# Nanobody variants against an SsgA family sporulation/cell division regulator

The target was an SsgA family sporulation/cell division regulator from an unclassified *Kitasatospora*; the sequence may be one domain of it.

Target sequence: MTTRTRVTTAVTAELLLPDAVRLPVRSTWRYDCGDPFAVHVDFDVEPGISEHWTFSRDLLAEGLDVPAGYGDVLIEPEAGHQHVLLILRGVDGSTAVLRAGCAGLQEFLRRSFAGVPSGGEQYRADLDEWIRAALDNGGLDSGGQTPSSHR

Starting nanobody, numbered sequentially from its first residue: EVQLVESGGGLVQAGDSLRLSCTASGRTINNRRVAWFRQAPGKEREFVSVIIPGFGYTDYADSVRGRFSISADSAKNTVYLQMNSLKPEDTAVYYCAVLKPGQLSSSYTDEDVDHWGQGTQVTVSS

Predicted starting complex, target first:
Amino acid sequence: MTTRTRVTTAVTAELLLPDAVRLPVRSTWRYDCGDPFAVHVDFDVEPGISEHWTFSRDLLAEGLDVPAGYGDVLIEPEAGHQHVLLILRGVDGSTAVLRAGCAGLQEFLRRSFAGVPSGGEQYRADLDEWIRAALDNGGLDSGGQTPSSHR
Amino acid sequence: EVQLVESGGGLVQAGDSLRLSCTASGRTINNRRVAWFRQAPGKEREFVSVIIPGFGYTDYADSVRGRFSISADSAKNTVYLQMNSLKPEDTAVYYCAVLKPGQLSSSYTDEDVDHWGQGTQVTVSS
Repeated sequence: MTTRTRVTTAVTAELLLPDAVRLPVRSTWRYDCGDPFAVHVDFDVEPGISEHWTFSRDLLAEGLDVPAGYGDVLIEPEAGHQHVLLILRGVDGSTAVLRAGCAGLQEFLRRSFAGVPSGGEQYRADLDEWIRAALDNGGLDSGGQTPSSHR
Repeated sequence: EVQLVESGGGLVQAGDSLRLSCTASGRTINNRRVAWFRQAPGKEREFVSVIIPGFGYTDYADSVRGRFSISADSAKNTVYLQMNSLKPEDTAVYYCAVLKPGQLSSSYTDEDVDHWGQGTQVTVSS
């Protein structure tokens, strides 16, 4: 198989709380070419407790430049583009607001795009699936079923 | 460019309810901060409420908290302000606005606004 792209970057963030309270949190951002359209982030909110989020890589890339939102994630650059706001709606309907440094996220994305370029995500996912099907069956053809999911 | 049209204003009695609507055209407002401001005669325009329509984030000025409720219909590109328990001091022209991104706050001013609607009059008689 081909070399797999996996990127991990730690980015310091702040959880914005009522009454202008800001709680520093560590965020760990991950990209894996096996899930080529998505980024994964864990926010370490308390010792031993992390909140996991998954959303579009393209959404993150857009949100570092201009306000961008999809589903439960909105990303807005601050004036000066040194930080972004991450506005996250939880399944309980509550909203969390985090502030993260743009430079770290830009480097994370640069590394992810170096491994899987923008626009190349579907080809990579399709190729991996085709190779897996070929190895399992000794053949190349799989009927009219299309097992793709997009986020 | 976005255009904002407010509707639903009118004359009501103290204690009544009224629902304002703000419909946007030109582009979606579902991932933008959309706010209501109001301007009473002889006073400065003041923040009333804000929503991010696609995300359920809402906030209110203290003077209306518990009486007013902001909501949205993303499919209609529309934001609503439900005003309950109206008081004569709520009499004002109410403006819909799209705010500049990049800072969440419990208080906004005219300088935080990208686009204004034309306004709709609400009059509450005693």

All structures and outcomes given here were computed by models; none was measured in an experiment.

## CDR2 across L74, I87 and T95

The first variant carried I52->F, in CDR2 of the binder. In the starting design, the template at this point, I52 rested its aliphatic side chain against L74 and I87 of the target. Upon this change, the complex with the target was predicted to form far less readily, and the template was kept. The model gave no trustworthy placement for the variant, so its new contacts could not be read. Phenylalanine is also hydrophobic, so its larger, flat ring was probably a poor fit for a space that had held isoleucine.

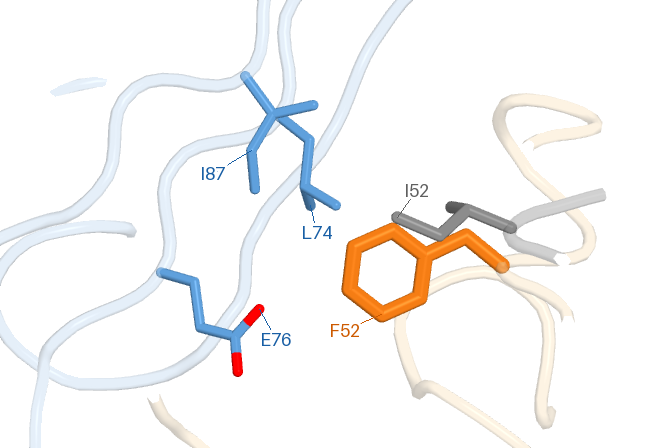
Close-up of I52->F in the binder with target residues L74, E76 and I87; the old side chain is gray, the new one orange and the target blue. Only one of the repeated predictions is pictured each time, with dashes for its possible hydrogen bonds; only those that persist from model to model count as bonds in the text.

Consider Y57->W, also in CDR2, where the tyrosine lay against T95 of the target. Relative to the template, the predicted affinity of this binder for the target was strongly lowered, and the change was dropped. Again, no reliable arrangement of the two proteins emerged. Both side chains are aromatic, so the likelier problem was the greater bulk of tryptophan.

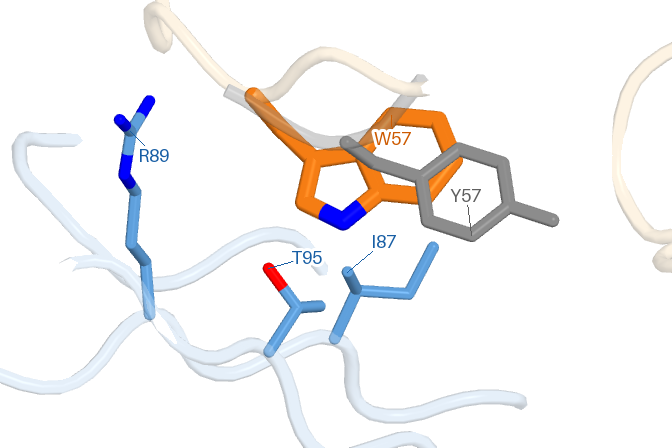
Close-up of Y57->W in the binder with target residues I87, R89 and T95.

## CDR3 beside E76, and the end of CDR1

It was G102->M, in CDR3, whose predicted consequences came next. G102 had no side chain to offer; its backbone made a hydrogen bond to E76 of the target. Binding was predicted to worsen greatly, and the template stood. The model could not place the variant dependably, so the fate of that hydrogen bond was unknown. A plausible inference is that the long methionine side chain needed room that glycine had left free.

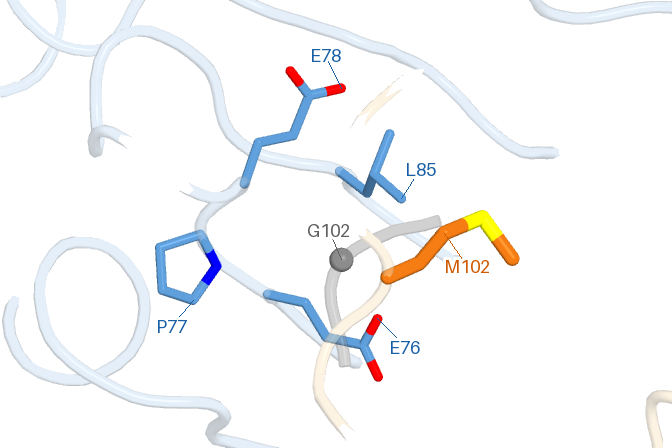
Close-up of G102->M, laid onto the earlier design's pose, with target residues E76, P77, E78 and L85.

The next variant carried V34->I, at the end of CDR1. V34 made no lasting contact with the target. The change appeared, in the predictions, to improve binding to the target by a large margin, and I34 was carried forward in the template. I34 made no lasting contact either, and I52 no longer touched L74, though it still met I87. The contacts therefore did not explain the gain. Isoleucine is slightly larger than valine and equally greasy, so an indirect effect within the binder was possible but unproven.

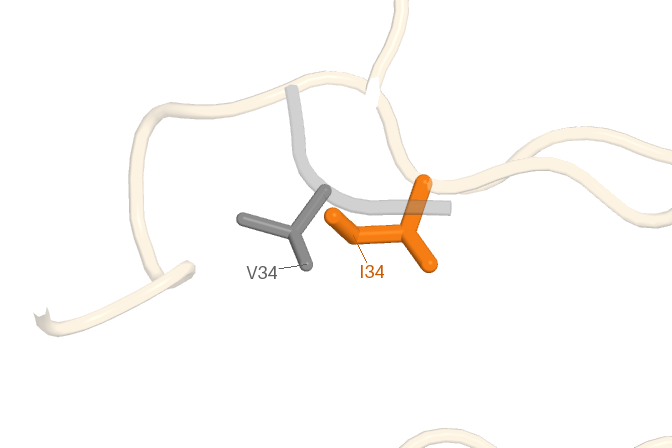
Close-up of V34->I in the binder; no target residue was close enough to be drawn.

## The tip of CDR2 over G71 to L74

I52->L was computed against the template, in which I52 now touched only I87 of the target. The predicted outcome was negative for binding, and isoleucine was retained. L52 reached both L74 and I87, so the contact list had grown while the prediction had worsened. Leucine and isoleucine match in size and greasiness; the difference in branching may have mattered, but the contacts did not show how.

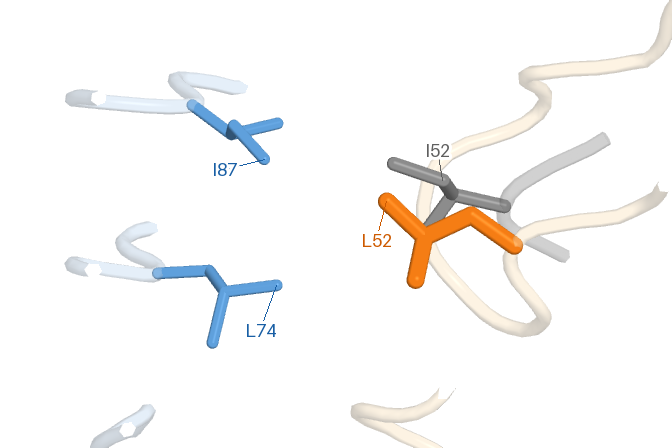
Close-up of I52->L in the binder with target residues L74 and I87.

Another variant carried G54->Q. In the template, G54 only brushed R89 of the target. After this change, the predicted affinity for the target was lower, and glycine stayed. The new Q54 side chain formed a hydrogen bond to the backbone of G71, while the residue's own backbone formed one to R89. These added polar contacts did not account for the loss. One possibility is that a long, flexible side chain was costly to hold where glycine had needed no space.

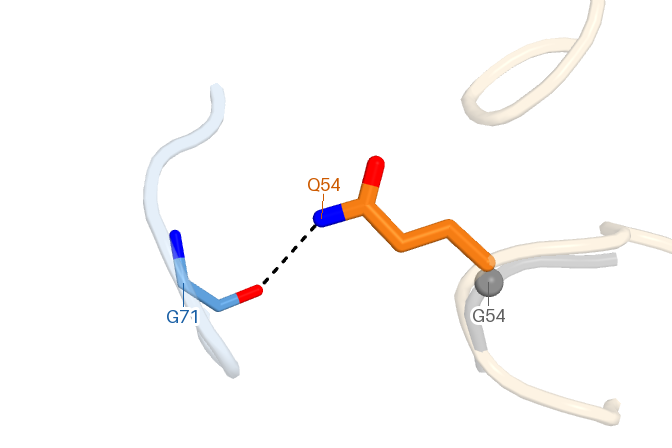
Close-up of G54->Q in the binder with target residue G71.

Next came F55->Y, at the tip of the same loop. F55 lay against D72, V73, L74 and I87 of the target, and its backbone formed a hydrogen bond to T95. Upon this change, the complex was predicted to form more readily, and Y55 entered the template. The tyrosine kept all of those contacts, and its side chain added hydrogen bonds to the backbone of G71 and V73. The likely reason was simple: tyrosine kept the aromatic ring and added a hydroxyl group that could satisfy polar backbone.

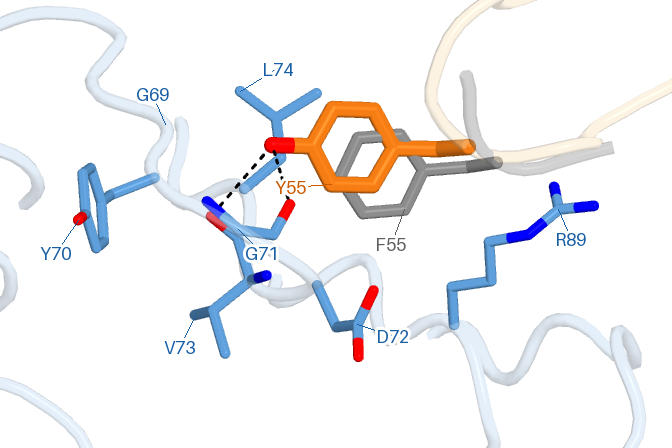
Close-up of F55->Y in the binder with target residues G69, Y70, G71, D72, V73, L74 and R89.

Consider Y55->E, which replaced that same tyrosine, with its ring against D72, V73, L74 and I87 and its hydrogen bonds to G71, V73 and T95. Relative to the template, the predicted affinity for the target was strongly lowered, and Y55 remained. No dependable model of the variant's interface resulted. Glutamate lacks the ring and carries a negative charge, a poor match for a largely greasy patch that also contained the acidic D72.

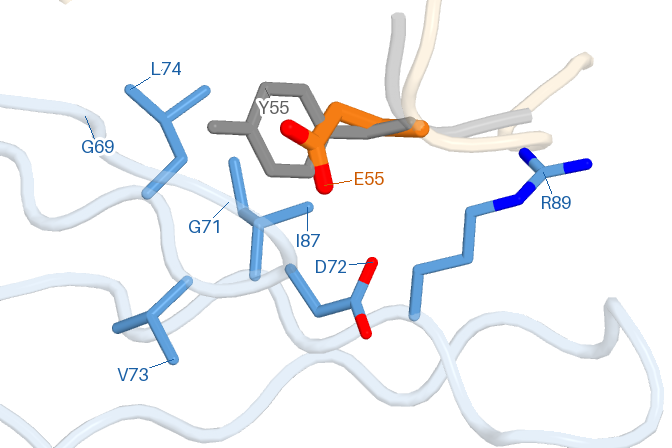
Close-up of Y55->E, laid onto the earlier design's pose, with target residues G69, G71, D72, V73, L74, I87 and R89.

## Glycines in CDR3 and CDR2

It was G102->E, back in CDR3, whose predicted consequences were examined next. The backbone of G102 still held its hydrogen bond to E76 of the target. Binding was predicted to worsen greatly, and glycine was kept. The variant's position on the target could not be modelled reliably. Because uncharged methionine had also failed here in the predictions, added bulk was the simplest shared explanation; repulsion between glutamate and E76 may have contributed.

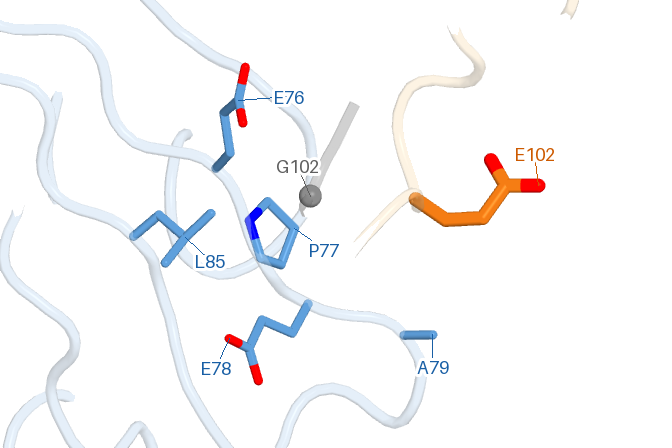
Close-up of G102->E, laid onto the earlier design's pose, with target residues E76, P77, E78, A79 and L85.

G54->D placed an acid at the CDR2 glycine that had only a marginal contact with R89 of the target. The change appeared, in the predictions, to impair binding to the target severely, and the template was unchanged. With no credible pose, it was unclear whether the aspartate met R89 at all. Opposite charges might have been expected to help, so the contacts did not explain the result. Together with the glutamine variant, it suggested that a side chain of any kind was unwelcome here.

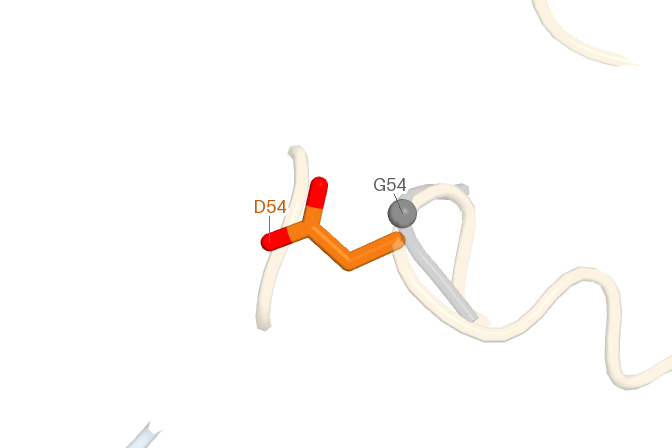
Close-up of G54->D, laid onto the earlier design's pose; no target residue was close enough to be drawn.

Y55->I was computed against the template, in which Y55 combined its contacts on D72, V73, L74 and I87 with hydrogen bonds to G71, V73 and T95 of the target. The predicted outcome was strongly negative for binding, and tyrosine stayed. The variant's contacts could not be assigned with any confidence. Isoleucine is hydrophobic but has neither ring nor hydroxyl, so greasiness alone was probably not enough at this position.

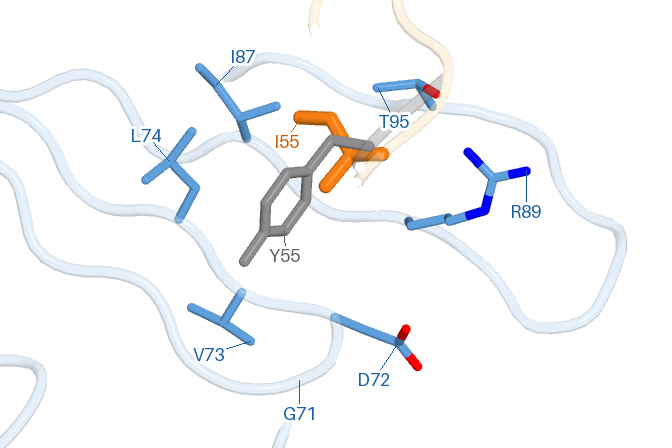
Close-up of Y55->I, laid onto the earlier design's pose, with target residues G71, D72, V73, L74, I87, R89 and T95.

The neighboring change was G56->I. G56 sat near R89 and T95 of the target, with only slight contact to either. After this change, the predicted affinity for the target was much lower, and the template was retained. The model offered no settled interface to examine. The likely cause was size, since a branched side chain had to fit where there had been none.

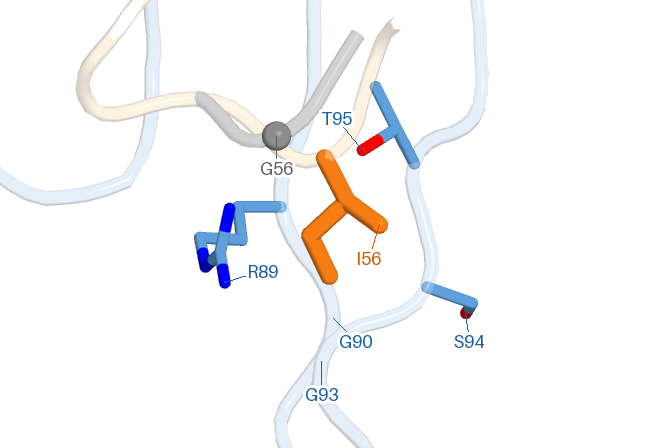
Close-up of G56->I, laid onto the earlier design's pose, with target residues R89, G90, G93, S94 and T95.

## CDR1 facing E76

R33->H altered the CDR1 residue that had formed a salt bridge with E76 of the target. Upon this change, the complex was predicted to form more readily, and H33 joined the template. H33 made a hydrogen bond to E76 and also lay against it, and P101 of the binder gained contact with the same glutamate. Histidine's shorter, aromatic side chain may have suited this close approach better than arginine's long, flexible one, even without the salt bridge.

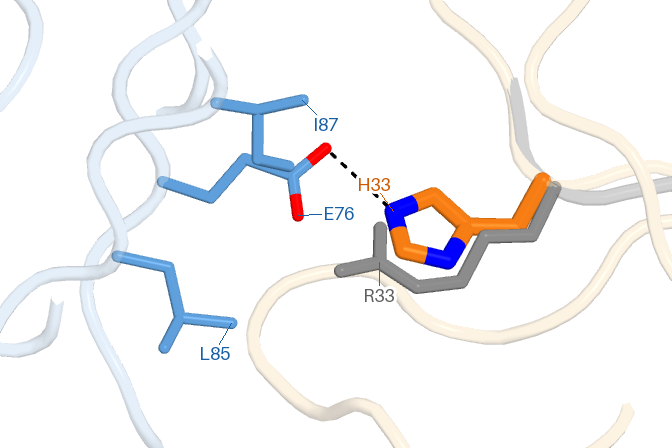
Close-up of R33->H in the binder with target residues E76, L85 and I87.

## CDR2 revisited beside H33

Consider Y55->F, which undid the earlier change at this position, now with H33 present. Y55 still had its full set of contacts, including the side-chain hydrogen bonds to the backbone of G71 and V73. Relative to the template, the predicted affinity for the target was lowered, and Y55 was kept. F55 retained its contacts with D72, V73, L74 and I87, added one with R89 and kept the backbone hydrogen bond to T95. It lost the two side-chain hydrogen bonds, and Y57 of the binder no longer touched V97. The missing hydroxyl was the likeliest reason, mirroring the earlier comparison.

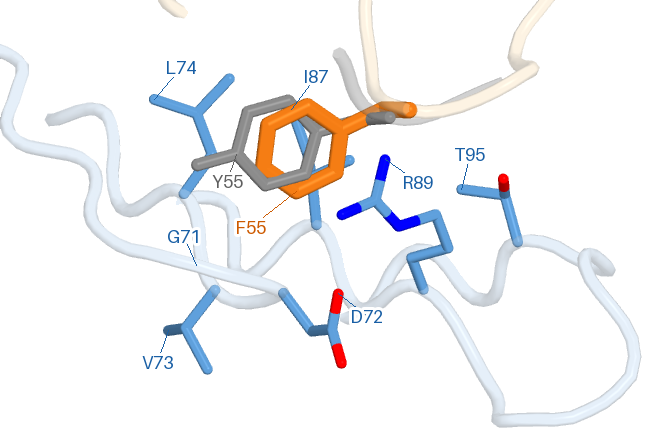
Close-up of Y55->F in the binder with target residues G71, D72, V73, L74, I87, R89 and T95.

It was I52->L, modelled again in the new template, whose predicted consequences followed. I52 was in contact with I87 of the target. Binding was predicted to worsen greatly, a larger loss than before, and isoleucine remained. This time the model found no convincing placement. The similar chemistry of the two residues again pointed to side-chain shape, though only tentatively.

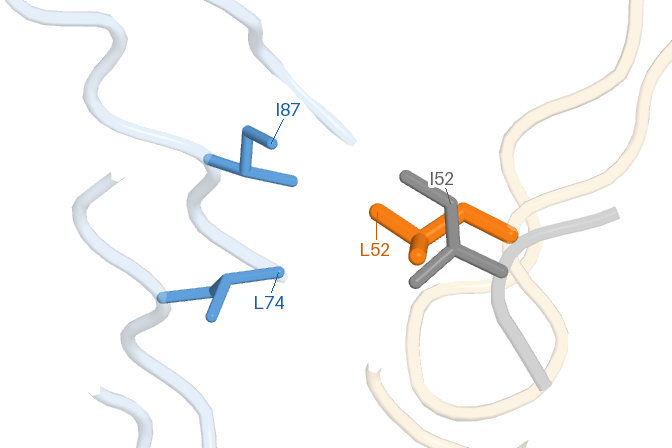
Close-up of I52->L, in the template carrying H33, with target residues L74 and I87.

Y55->E was also repeated beside H33, again removing the ring and hydroxyl that met G71, D72, V73, L74 and I87 of the target. The change appeared, in the predictions, to impair binding to the target severely, and the template was left alone. As before, no reliable complex could be described. The same mismatch of charge and lost aromaticity remained the plainest inference.

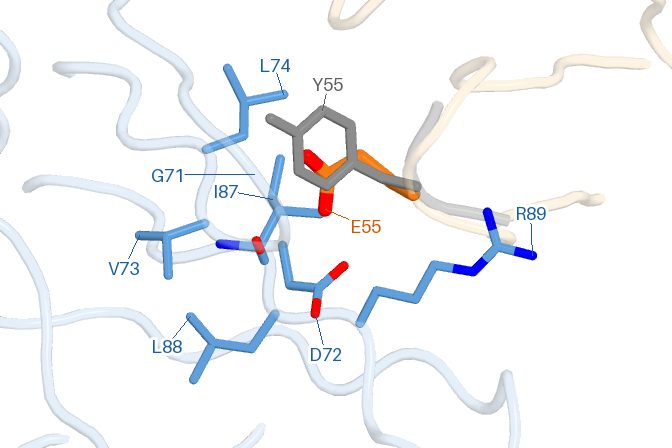
Close-up of Y55->E, laid onto the pose of the design carrying H33, with target residues G71, D72, V73, L74, I87, L88 and R89.

## P101 of CDR3 against P67 and E76

P101->I was computed against the template, in which P101 lay against P67 and E76 of the target. The predicted outcome was strongly negative for binding, and proline was retained. The variant's contacts could not be trusted. Isoleucine is at least as greasy as proline, so the loss more likely reflected proline's compact, rigid ring than its hydrophobicity.

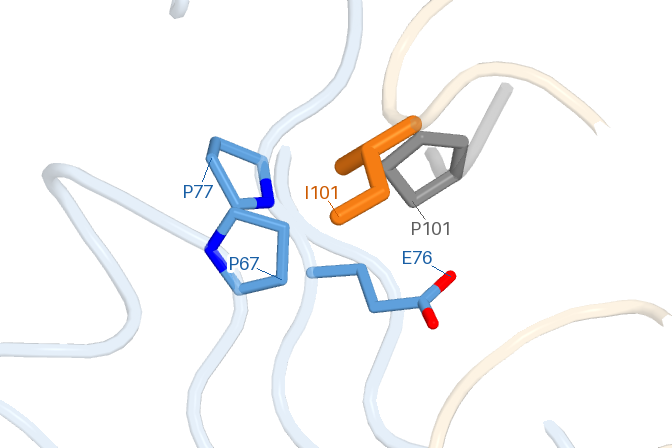
Close-up of P101->I, laid onto the earlier design's pose, with target residues P67, E76 and P77.

## The final template and what the target favored

The best design combined R33->H, V34->I and F55->Y, and was predicted to bind far better than the starting nanobody.

Final nanobody sequence: EVQLVESGGGLVQAGDSLRLSCTASGRTINNRHIAWFRQAPGKEREFVSVIIPGYGYTDYADSVRGRFSISADSAKNTVYLQMNSLKPEDTAVYYCAVLKPGQLSSSYTDEDVDHWGQGTQVTVSS

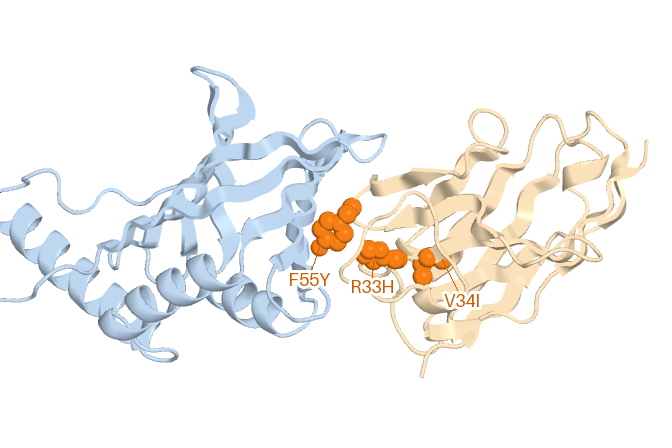
The whole final complex, with the target in pale blue, the binder in pale orange and the changed side chains as orange spheres.

The predictions favored a binder whose CDR2 covered the target from G71 to L74 and reached I87. Position 55 needed an aromatic side chain, preferably tyrosine, whose hydroxyl could meet the backbone of G71 and V73; phenylalanine was weaker, and isoleucine and glutamate were far worse. Position 52 favored isoleucine over leucine or phenylalanine, although the contacts did not fully explain why. Tyrosine was preferred to tryptophan at position 57.

Glycine was favored at 54, 56 and 102, where every side chain tried was predicted to hurt. At 102, the backbone hydrogen bond to E76 was also worth protecting. E76 was further served by histidine at 33, which outperformed arginine, and by proline at 101, where isoleucine failed. Isoleucine at 34 was favored without touching the target, for reasons that remained open.

The predictions therefore advised against adding bulk at the glycines, placing acids at 54, 55 or 102, and judging a change by its number of contacts alone.